The target was a GST N-terminal domain-containing protein from Mycosphaerellaceae.

Target sequence: MSGDFILYDLPSREPCRSWSGNALKARTVLNYKNIPFRTEWIPYVRLQETLAATGVEPNPQPNWSDYSIPTVRFPDGTVVMDSEKIIPKIEELYPSPSLHLDRTDIIDAVKAASGKVFYPLMSWFFPKVQSRILVEEDIAWFEEDRGRRFGMSMADLEKSKSEEDCFEAAKPGFEMMEKLLTDFKKDDGPFIMGKEMCFGDLLLVGTVRMMEMLGEDEKEKFLGKVKGLRELYDAGKKYALTEGSEE

Starting nanobody (VHH), numbered sequentially along the chain: QVQLQESGGGLVQPGGSLRLSCAASGRIDSDGTNGWFRQAPGKGREFVASIHVDGYYIDYTDSVKGRFTISRDNAKNTMYLQMNNLKPEDTATYYCARSKLYLVKGREEDYDHWGQGTQVTVSS

This is the structural model for those sequences.
Amino acid sequence: MSGDFILYDLPSREPCRSWSGNALKARTVLNYKNIPFRTEWIPYVRLQETLAATGVEPNPQPNWSDYSIPTVRFPDGTVVMDSEKIIPKIEELYPSPSLHLDRTDIIDAVKAASGKVFYPLMSWFFPKVQSRILVEEDIAWFEEDRGRRFGMSMADLEKSKSEEDCFEAAKPGFEMMEKLLTDFKKDDGPFIMGKEMCFGDLLLVGTVRMMEMLGEDEKEKFLGKVKGLRELYDAGKKYALTEGSEE
Amino acid sequence: QVQLQESGGGLVQPGGSLRLSCAASGRIDSDGTNGWFRQAPGKGREFVASIHVDGYYIDYTDSVKGRFTISRDNAKNTMYLQMNNLKPEDTATYYCARSKLYLVKGREEDYDHWGQGTQVTVSS
Repeated sequence: MSGDFILYDLPSREPCRSWSGNALKARTVLNYKNIPFRTEWIPYVRLQETLAATGVEPNPQPNWSDYSIPTVRFPDGTVVMDSEKIIPKIEELYPSPSLHLDRTDIIDAVKAASGKVFYPLMSWFFPKVQSRILVEEDIAWFEEDRGRRFGMSMADLEKSKSEEDCFEAAKPGFEMMEKLLTDFKKDDGPFIMGKEMCFGDLLLVGTVRMMEMLGEDEKEKFLGKVKGLRELYDAGKKYALTEGSEE
Repeated sequence: QVQLQESGGGLVQPGGSLRLSCAASGRIDSDGTNGWFRQAPGKGREFVASIHVDGYYIDYTDSVKGRFTISRDNAKNTMYLQMNNLKPEDTATYYCARSKLYLVKGREEDYDHWGQGTQVTVSS
């Protein structure tokens, strides 16, 4: 039955690696639970038609888009879109090792910190995704889509705020992230709760992996803003790796 | 097009509380940022609070921090503004607004849809 799980994910340039923070939520969980799966790489330009053809219902309004990544086909043929629906279903079917989804205090803290970090970094982040990560056929699509959402070109977005100013504006989020890496710690392990991993750790792993896909310098700069995050990533990075393409 | 309708305004004594609601109806082609603005007599419309579609990035003008809480219920397509410890200077018509833009600067021109407004009056 190992070939029945399919993760629909966004490609990168060669070597093709998972890069989207949202997709990495599903990928890290599948890997953490040691669930065999196959990746179906769908460029943005084919996303709507491909996912609609699975018969999955579009995301309910209000939404970022009607069809989105991640999407997972389960072994019984059920197709589920949206990580908020996918992750609990995986936890229900494969309860061990636990994601500790009942720890909503931790999950909410991670999401709040991540939002305070990511929102100020968007004008730095998205132009680099376009220039460094996207496959060629998606560049024009991304330019139109994100241009509409930001009200300017990716080139203008990049120039609208310096990298230094973006990271300065993200400072409250970095402080929140550093604090949560201390506040929930039960022992001296590298994860939020210590030695025991939870879903919040996989969320942070995915965030760092997304920066790593921009480049080594970008990853190192990001890690340097949050004490303890490097140790967490080093311990959890294995769950973010793309099957068959990492050392 | 999206239509926005505020409710929950009224007369309240200083130190009191009100909860404003903003119900959205119609087709939402994309969703970026929702916000509250207010306009006191003789003044321009000023930014109060905003909440990103993900529900986690929230911004407030300094004068309301710690007293006002913005939230949204995506299932009901409704945004809320909980206003606690109200002061006479909070007296204004409150407007909900929606921007398709993912990044907004807290300026009136960043928002492309507006409600009709609801009156909040804080007096003894």

Nothing was measured in the lab, so every structure and outcome here is a computational prediction.

## Round 1

The binder received Asp31→Tyr/Tyr57→Gln/Tyr102→Leu, one substitution per CDR. Asp31 had touched target Pro62, and Tyr57 target Tyr119. Tyr102 had lain against target Trp64, Met122, Arg149 and Phe150, with backbone hydrogen bonds to Tyr119 and Arg149.

Predicted affinity rose, and this became the baseline. Tyr31 reached target Trp64 and Arg149, Gln57 stayed on Tyr119, and Leu102 kept the old contacts except Met122 and Tyr119. The new ring at 31 may have covered more surface, though no substitution was tested alone.

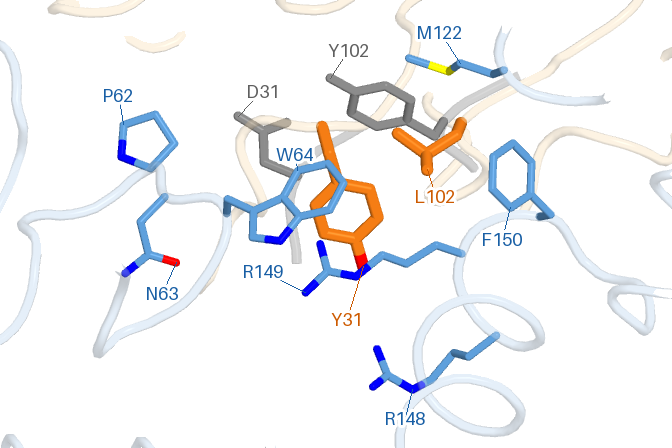
Tyr102→Leu and Asp31→Tyr near target Trp64, Arg149 and Phe150, with old side chains gray, new ones orange and target residues blue. Throughout, dashed lines are the polar contacts of just the one model drawn; the text goes by what most predictions agree on, which may be fewer bonds.

## Round 2

Arg27→Asn/Ile28→Ala/Leu102→Ile altered CDR1 and CDR3. Arg27 had touched target Gln61 and formed a salt bridge with Asp66. Ile28 had rested on target Pro62, and Leu102 on Trp64, Arg149 and Phe150.

The modelled interface deteriorated. Asn27 made no lasting contact and Ala28 only grazed target Gln61, while Ile102 kept leucine's partners and added Met122. The weakened CDR1 grip, including the lost salt bridge, was the likelier cause.

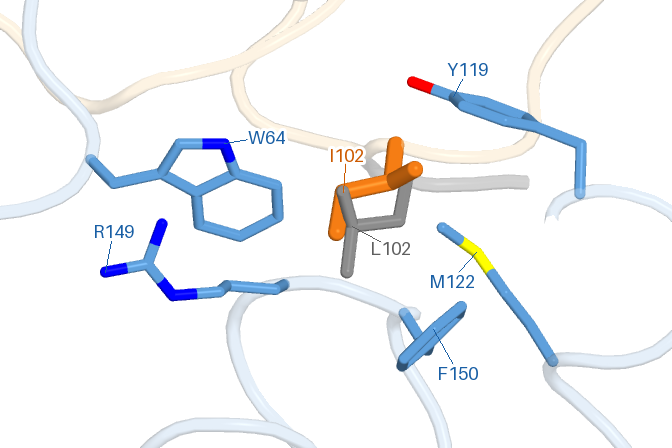
Leu102→Ile among target Trp64, Met122, Arg149 and Phe150.

## Round 3

His52→Tyr replaced a CDR2 residue that lay against target Tyr119.

The substitution was predicted to stabilize the complex and was kept. Tyr52 had the same partner, and binder Gln57 gained a hydrogen bond to the backbone of target Gly115. The larger ring probably made a better aromatic contact.

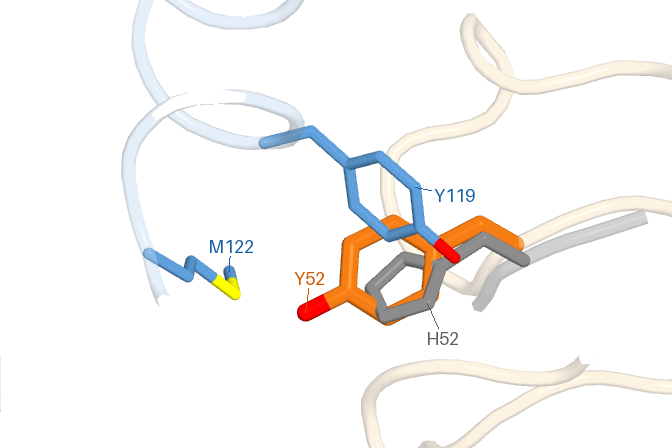
His52→Tyr beside target Tyr119 and Met122.

## Round 4

Leu102→Pro changed the CDR3 residue that, in this baseline, touched target Trp64, Met122, Arg149 and Phe150 and hydrogen-bonded through its backbone to Tyr119 and Arg149.

Predicted affinity fell sharply, and no reliable binding arrangement emerged. Proline lacks an amide hydrogen and restricts the backbone, so it probably disrupted those bonds while also giving up leucine's reach.

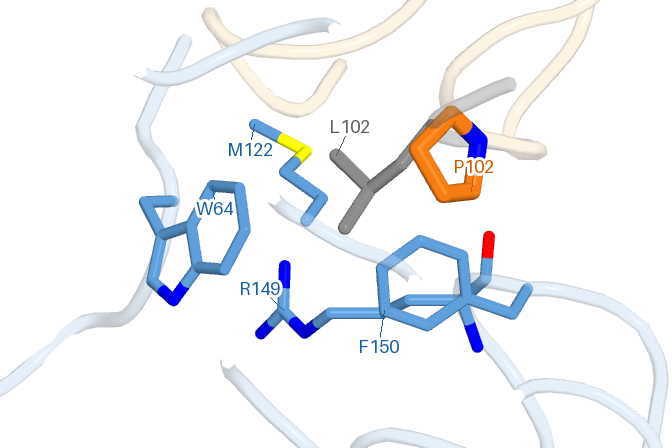
Leu102→Pro, laid onto the baseline's pose, near target Trp64, Met122, Arg149 and Phe150.

## Round 5

Next came Ser30→Lys/Tyr52→Asp/Leu103→Ile. Ser30 in CDR1 had shared a backbone hydrogen bond with target Asn63. Tyr52 had touched target Tyr119, and Leu103 in CDR3 both Tyr119 and Phe150.

The set was expected to hurt badly, and the binder could not be placed with confidence. Swapping the ring at 52 for a short, charged group was a plausible cause, but was not isolated.

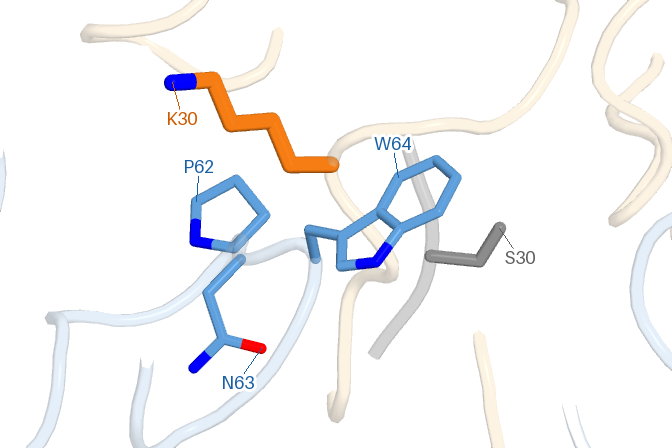
Ser30→Lys, laid onto the baseline's pose, beside target Pro62, Asn63 and Trp64.

## Round 6

Ser30→Lys/Asp54→Tyr/Leu103→Ile again changed the residues beside target Asn63 and against Tyr119 and Phe150. Asp54 in CDR2 had only brushed target Gly115.

Predicted affinity fell. Lys30 kept the backbone bond and touched target Pro62, Tyr54 found no stable partner, and Ile103 traded Tyr119 for Met122. Binder Gln57 lost its hydrogen bond. These contacts singled out no culprit, but the surviving pose pointed to Asp52 as the main problem in round 5.

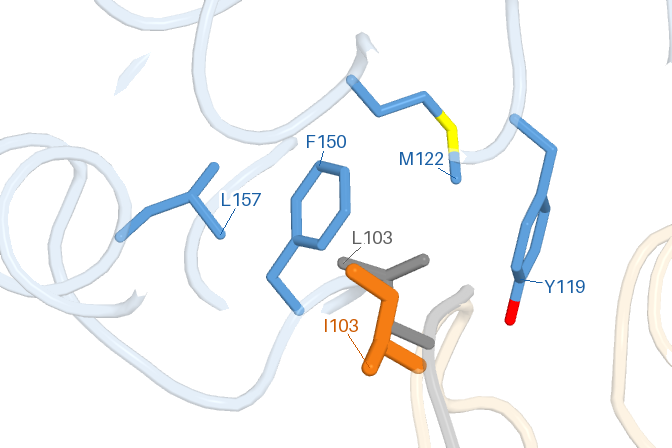
Leu103→Ile near target Tyr119, Met122 and Phe150.

## Round 7

Ile28→Leu/Asp29→Pro/Leu103→Ile paired two CDR1 substitutions with one in CDR3. Ile28 had rested on target Pro62, Asp29 had grazed Gln61 and Asn63, and Leu103 had touched Tyr119 and Phe150.

The modelled interface improved, giving a new baseline. Leu28 and Pro29 made only light contact, Ile103 settled against target Met122 and Phe150, and binder Tyr31 gained a hydrogen bond to target Arg149. Proline may have steadied CDR1. Since Ile103 appeared here too, round 6's loss more likely came from Lys30 or Tyr54.

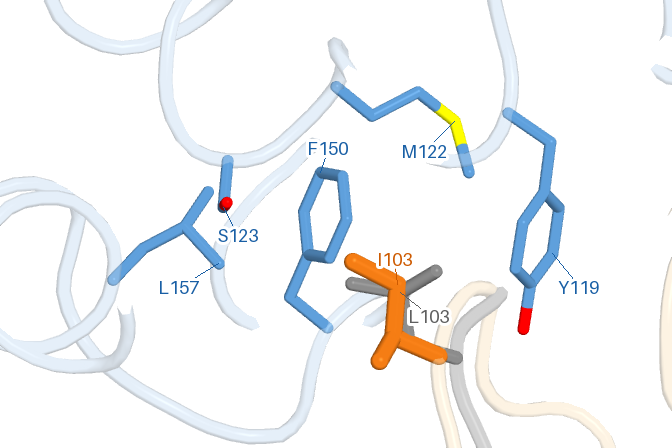
Leu103→Ile with target Tyr119, Met122, Ser123 and Phe150.

## Round 8

Ile103→Val shortened the CDR3 side chain that touched target Met122 and Phe150.

This was predicted to destabilize the complex strongly. Val103 reached only Phe150, suggesting that one carbon fewer left this hydrophobic site underfilled.

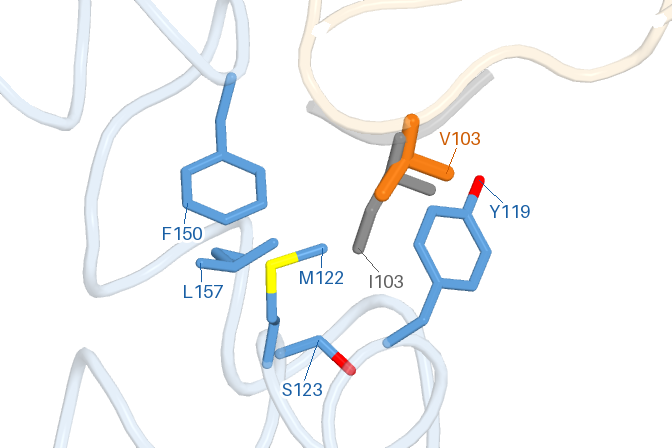
Ile103→Val near target Met122, Phe150 and Leu157.

## Round 9

Leu102→Ser put a small polar residue where leucine had touched target Trp64, Met122, Arg149 and Phe150.

A large drop in predicted affinity followed. Ser102 kept both backbone hydrogen bonds but packed against Phe150 alone, and binder Tyr31 lost its bond to target Arg149. Backbone bonding was apparently not enough without nonpolar bulk.

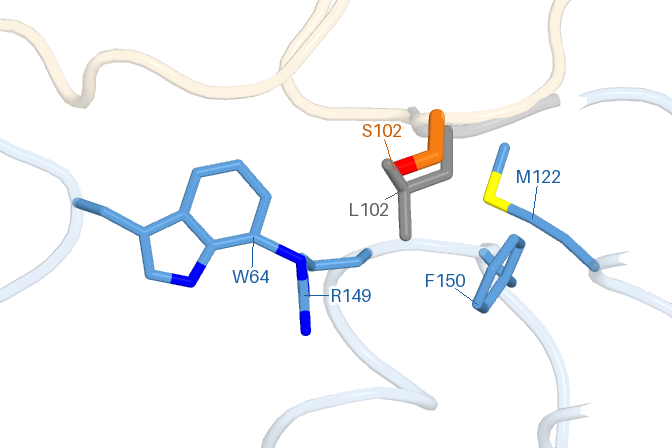
Leu102→Ser among target Trp64, Met122, Arg149 and Phe150.

## Round 10

Leu102→Thr placed a branched hydroxyl side chain at the same site, among target Trp64, Met122, Arg149 and Phe150.

The modelled interface deteriorated severely. Thr102 retained Met122, Phe150 and the backbone bond to Arg149, but lost Trp64 and the bond to Tyr119. Binder Tyr31 again lost its hydrogen bond. Isoleucine, also branched, had reached Trp64, so threonine was probably too short and polar.

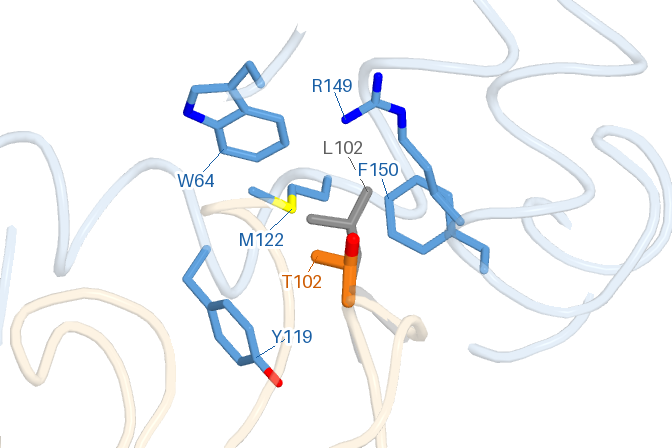
Leu102→Thr near target Trp64, Tyr119, Met122 and Phe150.

## Round 11

Ile103→Trp enlarged the CDR3 residue lying against target Met122 and Phe150.

It was expected to hurt greatly. Trp103 touched target Tyr119, Ser123, Phe150 and Lys161, but neither it nor binder Leu102 reached Met122. The ring probably did not fit isoleucine's space, and its additional partners did not compensate.

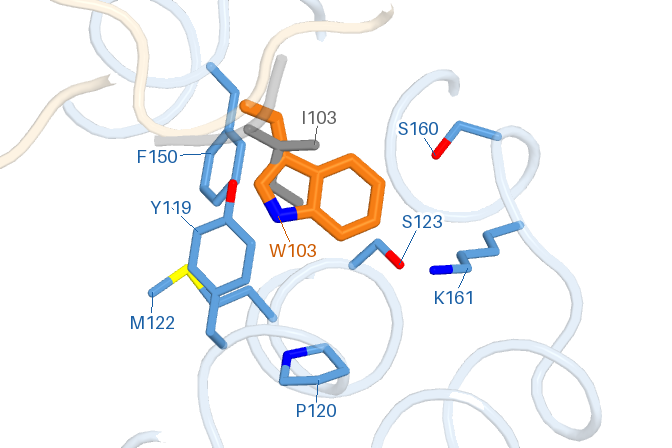
Ile103→Trp among target Tyr119, Met122, Ser123, Phe150 and Lys161.

## Round 12

Thr33→Val exchanged a hydroxyl for a methyl at a CDR1 position with no persistent target contact.

Predicted affinity rose, and the baseline took on the substitution. Val33 also stayed off the target, but binder Asp54 now touched and hydrogen-bonded to target Tyr119, and binder Tyr56 gained a backbone bond to target Lys116. Binder Gln57 and Leu102 lost their links to Tyr119. The effect seemed indirect, perhaps from internal packing that repositioned CDR2.

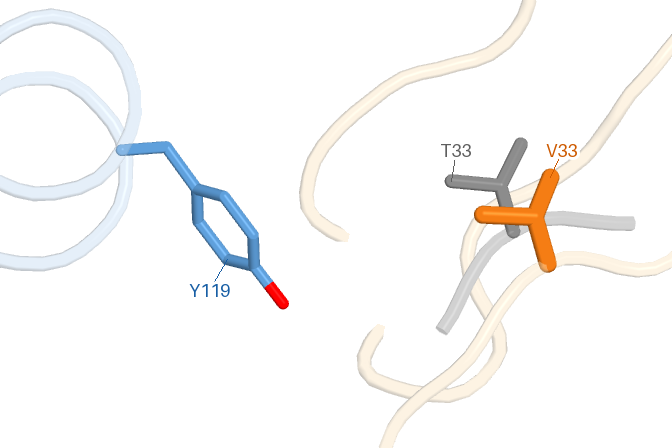
Thr33→Val, shown with target Tyr119.

## Round 13

Tyr56→Thr replaced a CDR2 ring spread across target Gly115, Lys116, Tyr119 and Pro120.

The complex was predicted to be much less stable. Thr56 kept the backbone bond to Lys116 but packed only against Tyr119, and binder Leu102 lost target Met122. Covering this stretch of helix probably required a broad side chain.

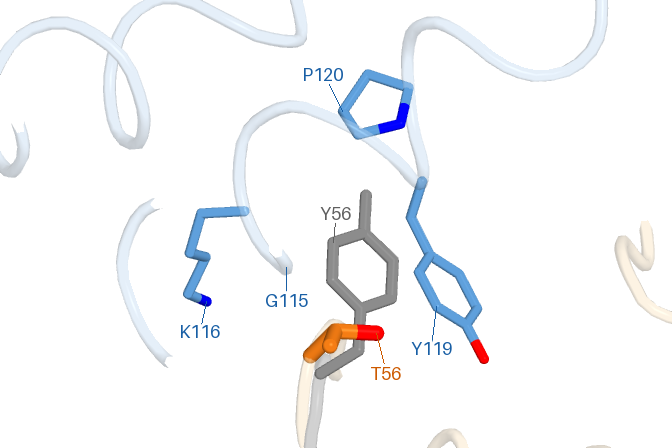
Tyr56→Thr beside target Gly115, Lys116, Tyr119 and Pro120.

## Round 14

Pro29→Asn changed a CDR1 residue that only skimmed target Pro62 and Asn63.

Predicted affinity fell steeply. The pose shifted, with binder Asn29 and Leu28 forming backbone hydrogen bonds to target Gln61. Binder Arg27, Ser30 and Tyr31 lost their packing against target Gln61, Asn63 and Trp64, respectively. Proline's value therefore seemed to lie in shaping the loop.

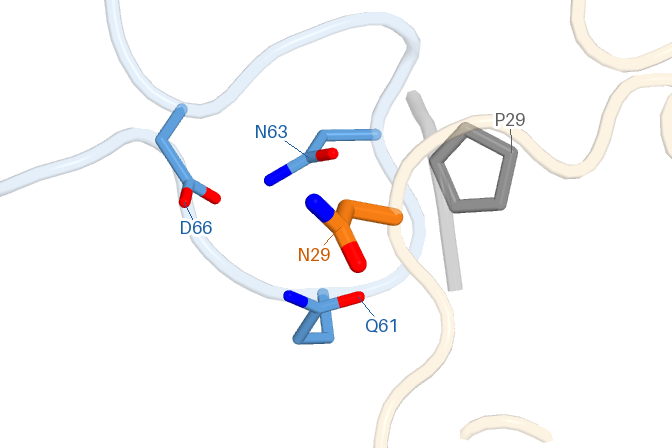
Pro29→Asn, with the old binder laid onto the new pose, near target Gln61, Asn63 and Asp66.

## Round 15

Tyr31→Gly/Tyr56→Pro/Leu102→Phe involved all three CDRs. Tyr31 had touched target Trp64 and Arg149, Tyr56 the helix around Lys116, and Leu102 Trp64, Met122, Arg149 and Phe150.

The combination was expected to hurt heavily and yielded no dependable pose. Removing two contacting rings could have been enough, so Phe102 could not be judged separately.

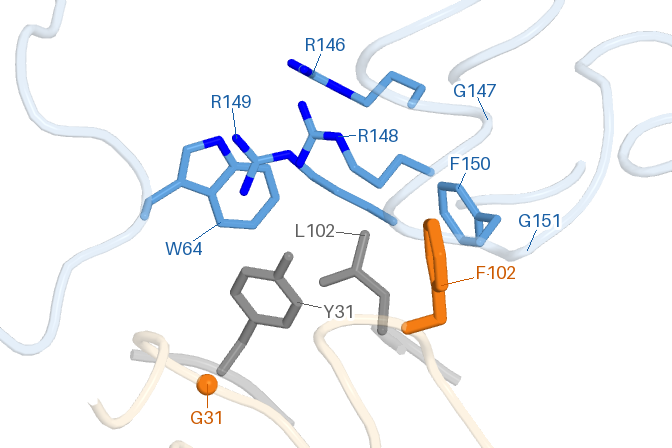
Leu102→Phe and Tyr31→Gly, laid onto the baseline's pose, near target Trp64, Arg149 and Phe150.

## Round 16

Leu28→Arg/Ser30→Tyr/Tyr56→Asp altered CDR1 and CDR2. Leu28 had brushed target Gln61 to Asn63, Ser30 had hydrogen-bonded to the backbones of Asn63 and Trp64, and Tyr56 had covered the helix around Lys116.

The modelled interface deteriorated greatly. Arg28 grazed target Pro62, Tyr30 lay along Pro62 to Trp64 without serine's bonds, and Asp56 scarcely reached Lys116. Binder Arg27 also lost its salt bridge. As in round 13, losing the ring at 56 probably contributed.

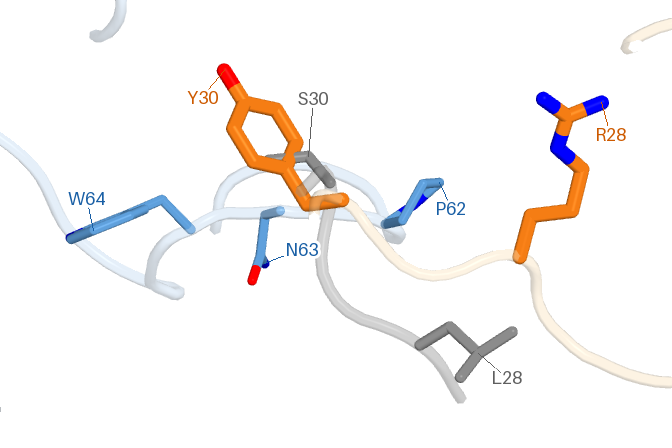
Ser30→Tyr and Leu28→Arg beside target Pro62, Asn63 and Trp64.

## What the predictions favored

The best design was the baseline from round 12, carrying Ile28→Leu/Asp29→Pro/Asp31→Tyr/Thr33→Val/His52→Tyr/Tyr57→Gln/Tyr102→Leu/Leu103→Ile. Its interface was confidently modelled, with predicted affinity far above the start.

Final sequence: QVQLQESGGGLVQPGGSLRLSCAASGRLPSYGVNGWFRQAPGKGREFVASIYVDGYQIDYTDSVKGRFTISRDNAKNTMYLQMNNLKPEDTATYYCARSKLLIVKGREEDYDHWGQGTQVTVSS

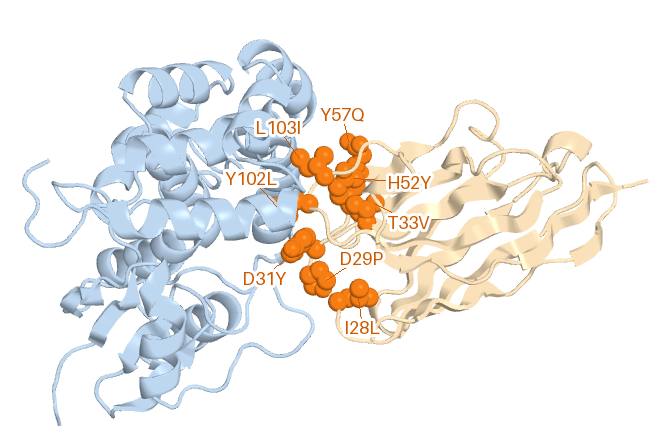
The whole final complex, with the target pale blue, the binder pale orange and side chains that differ from the start as orange spheres.

Against target Trp64, Met122, Arg149 and Phe150, the predictions favored medium-sized aliphatic side chains in CDR3: Leu102, with its backbone free to bond to Arg149, and Ile103, alongside the unvaried Leu101. On the target helix from Gly115 to Pro120, they favored aromatic rings at binder positions 52 and 56, with Asp54 bonding to Tyr119 and Val33 helping indirectly.

Along the target loop from Gln61 to Asp66, the favored CDR1 had Pro29 apparently setting its shape, Arg27 pairing with Asp66, a small Ser30 bonding to the backbone, and Tyr31 bridging Trp64 and Arg149. The last three were varied only in combinations, so their support was weaker.

The predictions argued against proline or small polar residues at 102, valine or tryptophan at 103, short replacements for Tyr56, asparagine at 29 and, less certainly, aspartate at 52.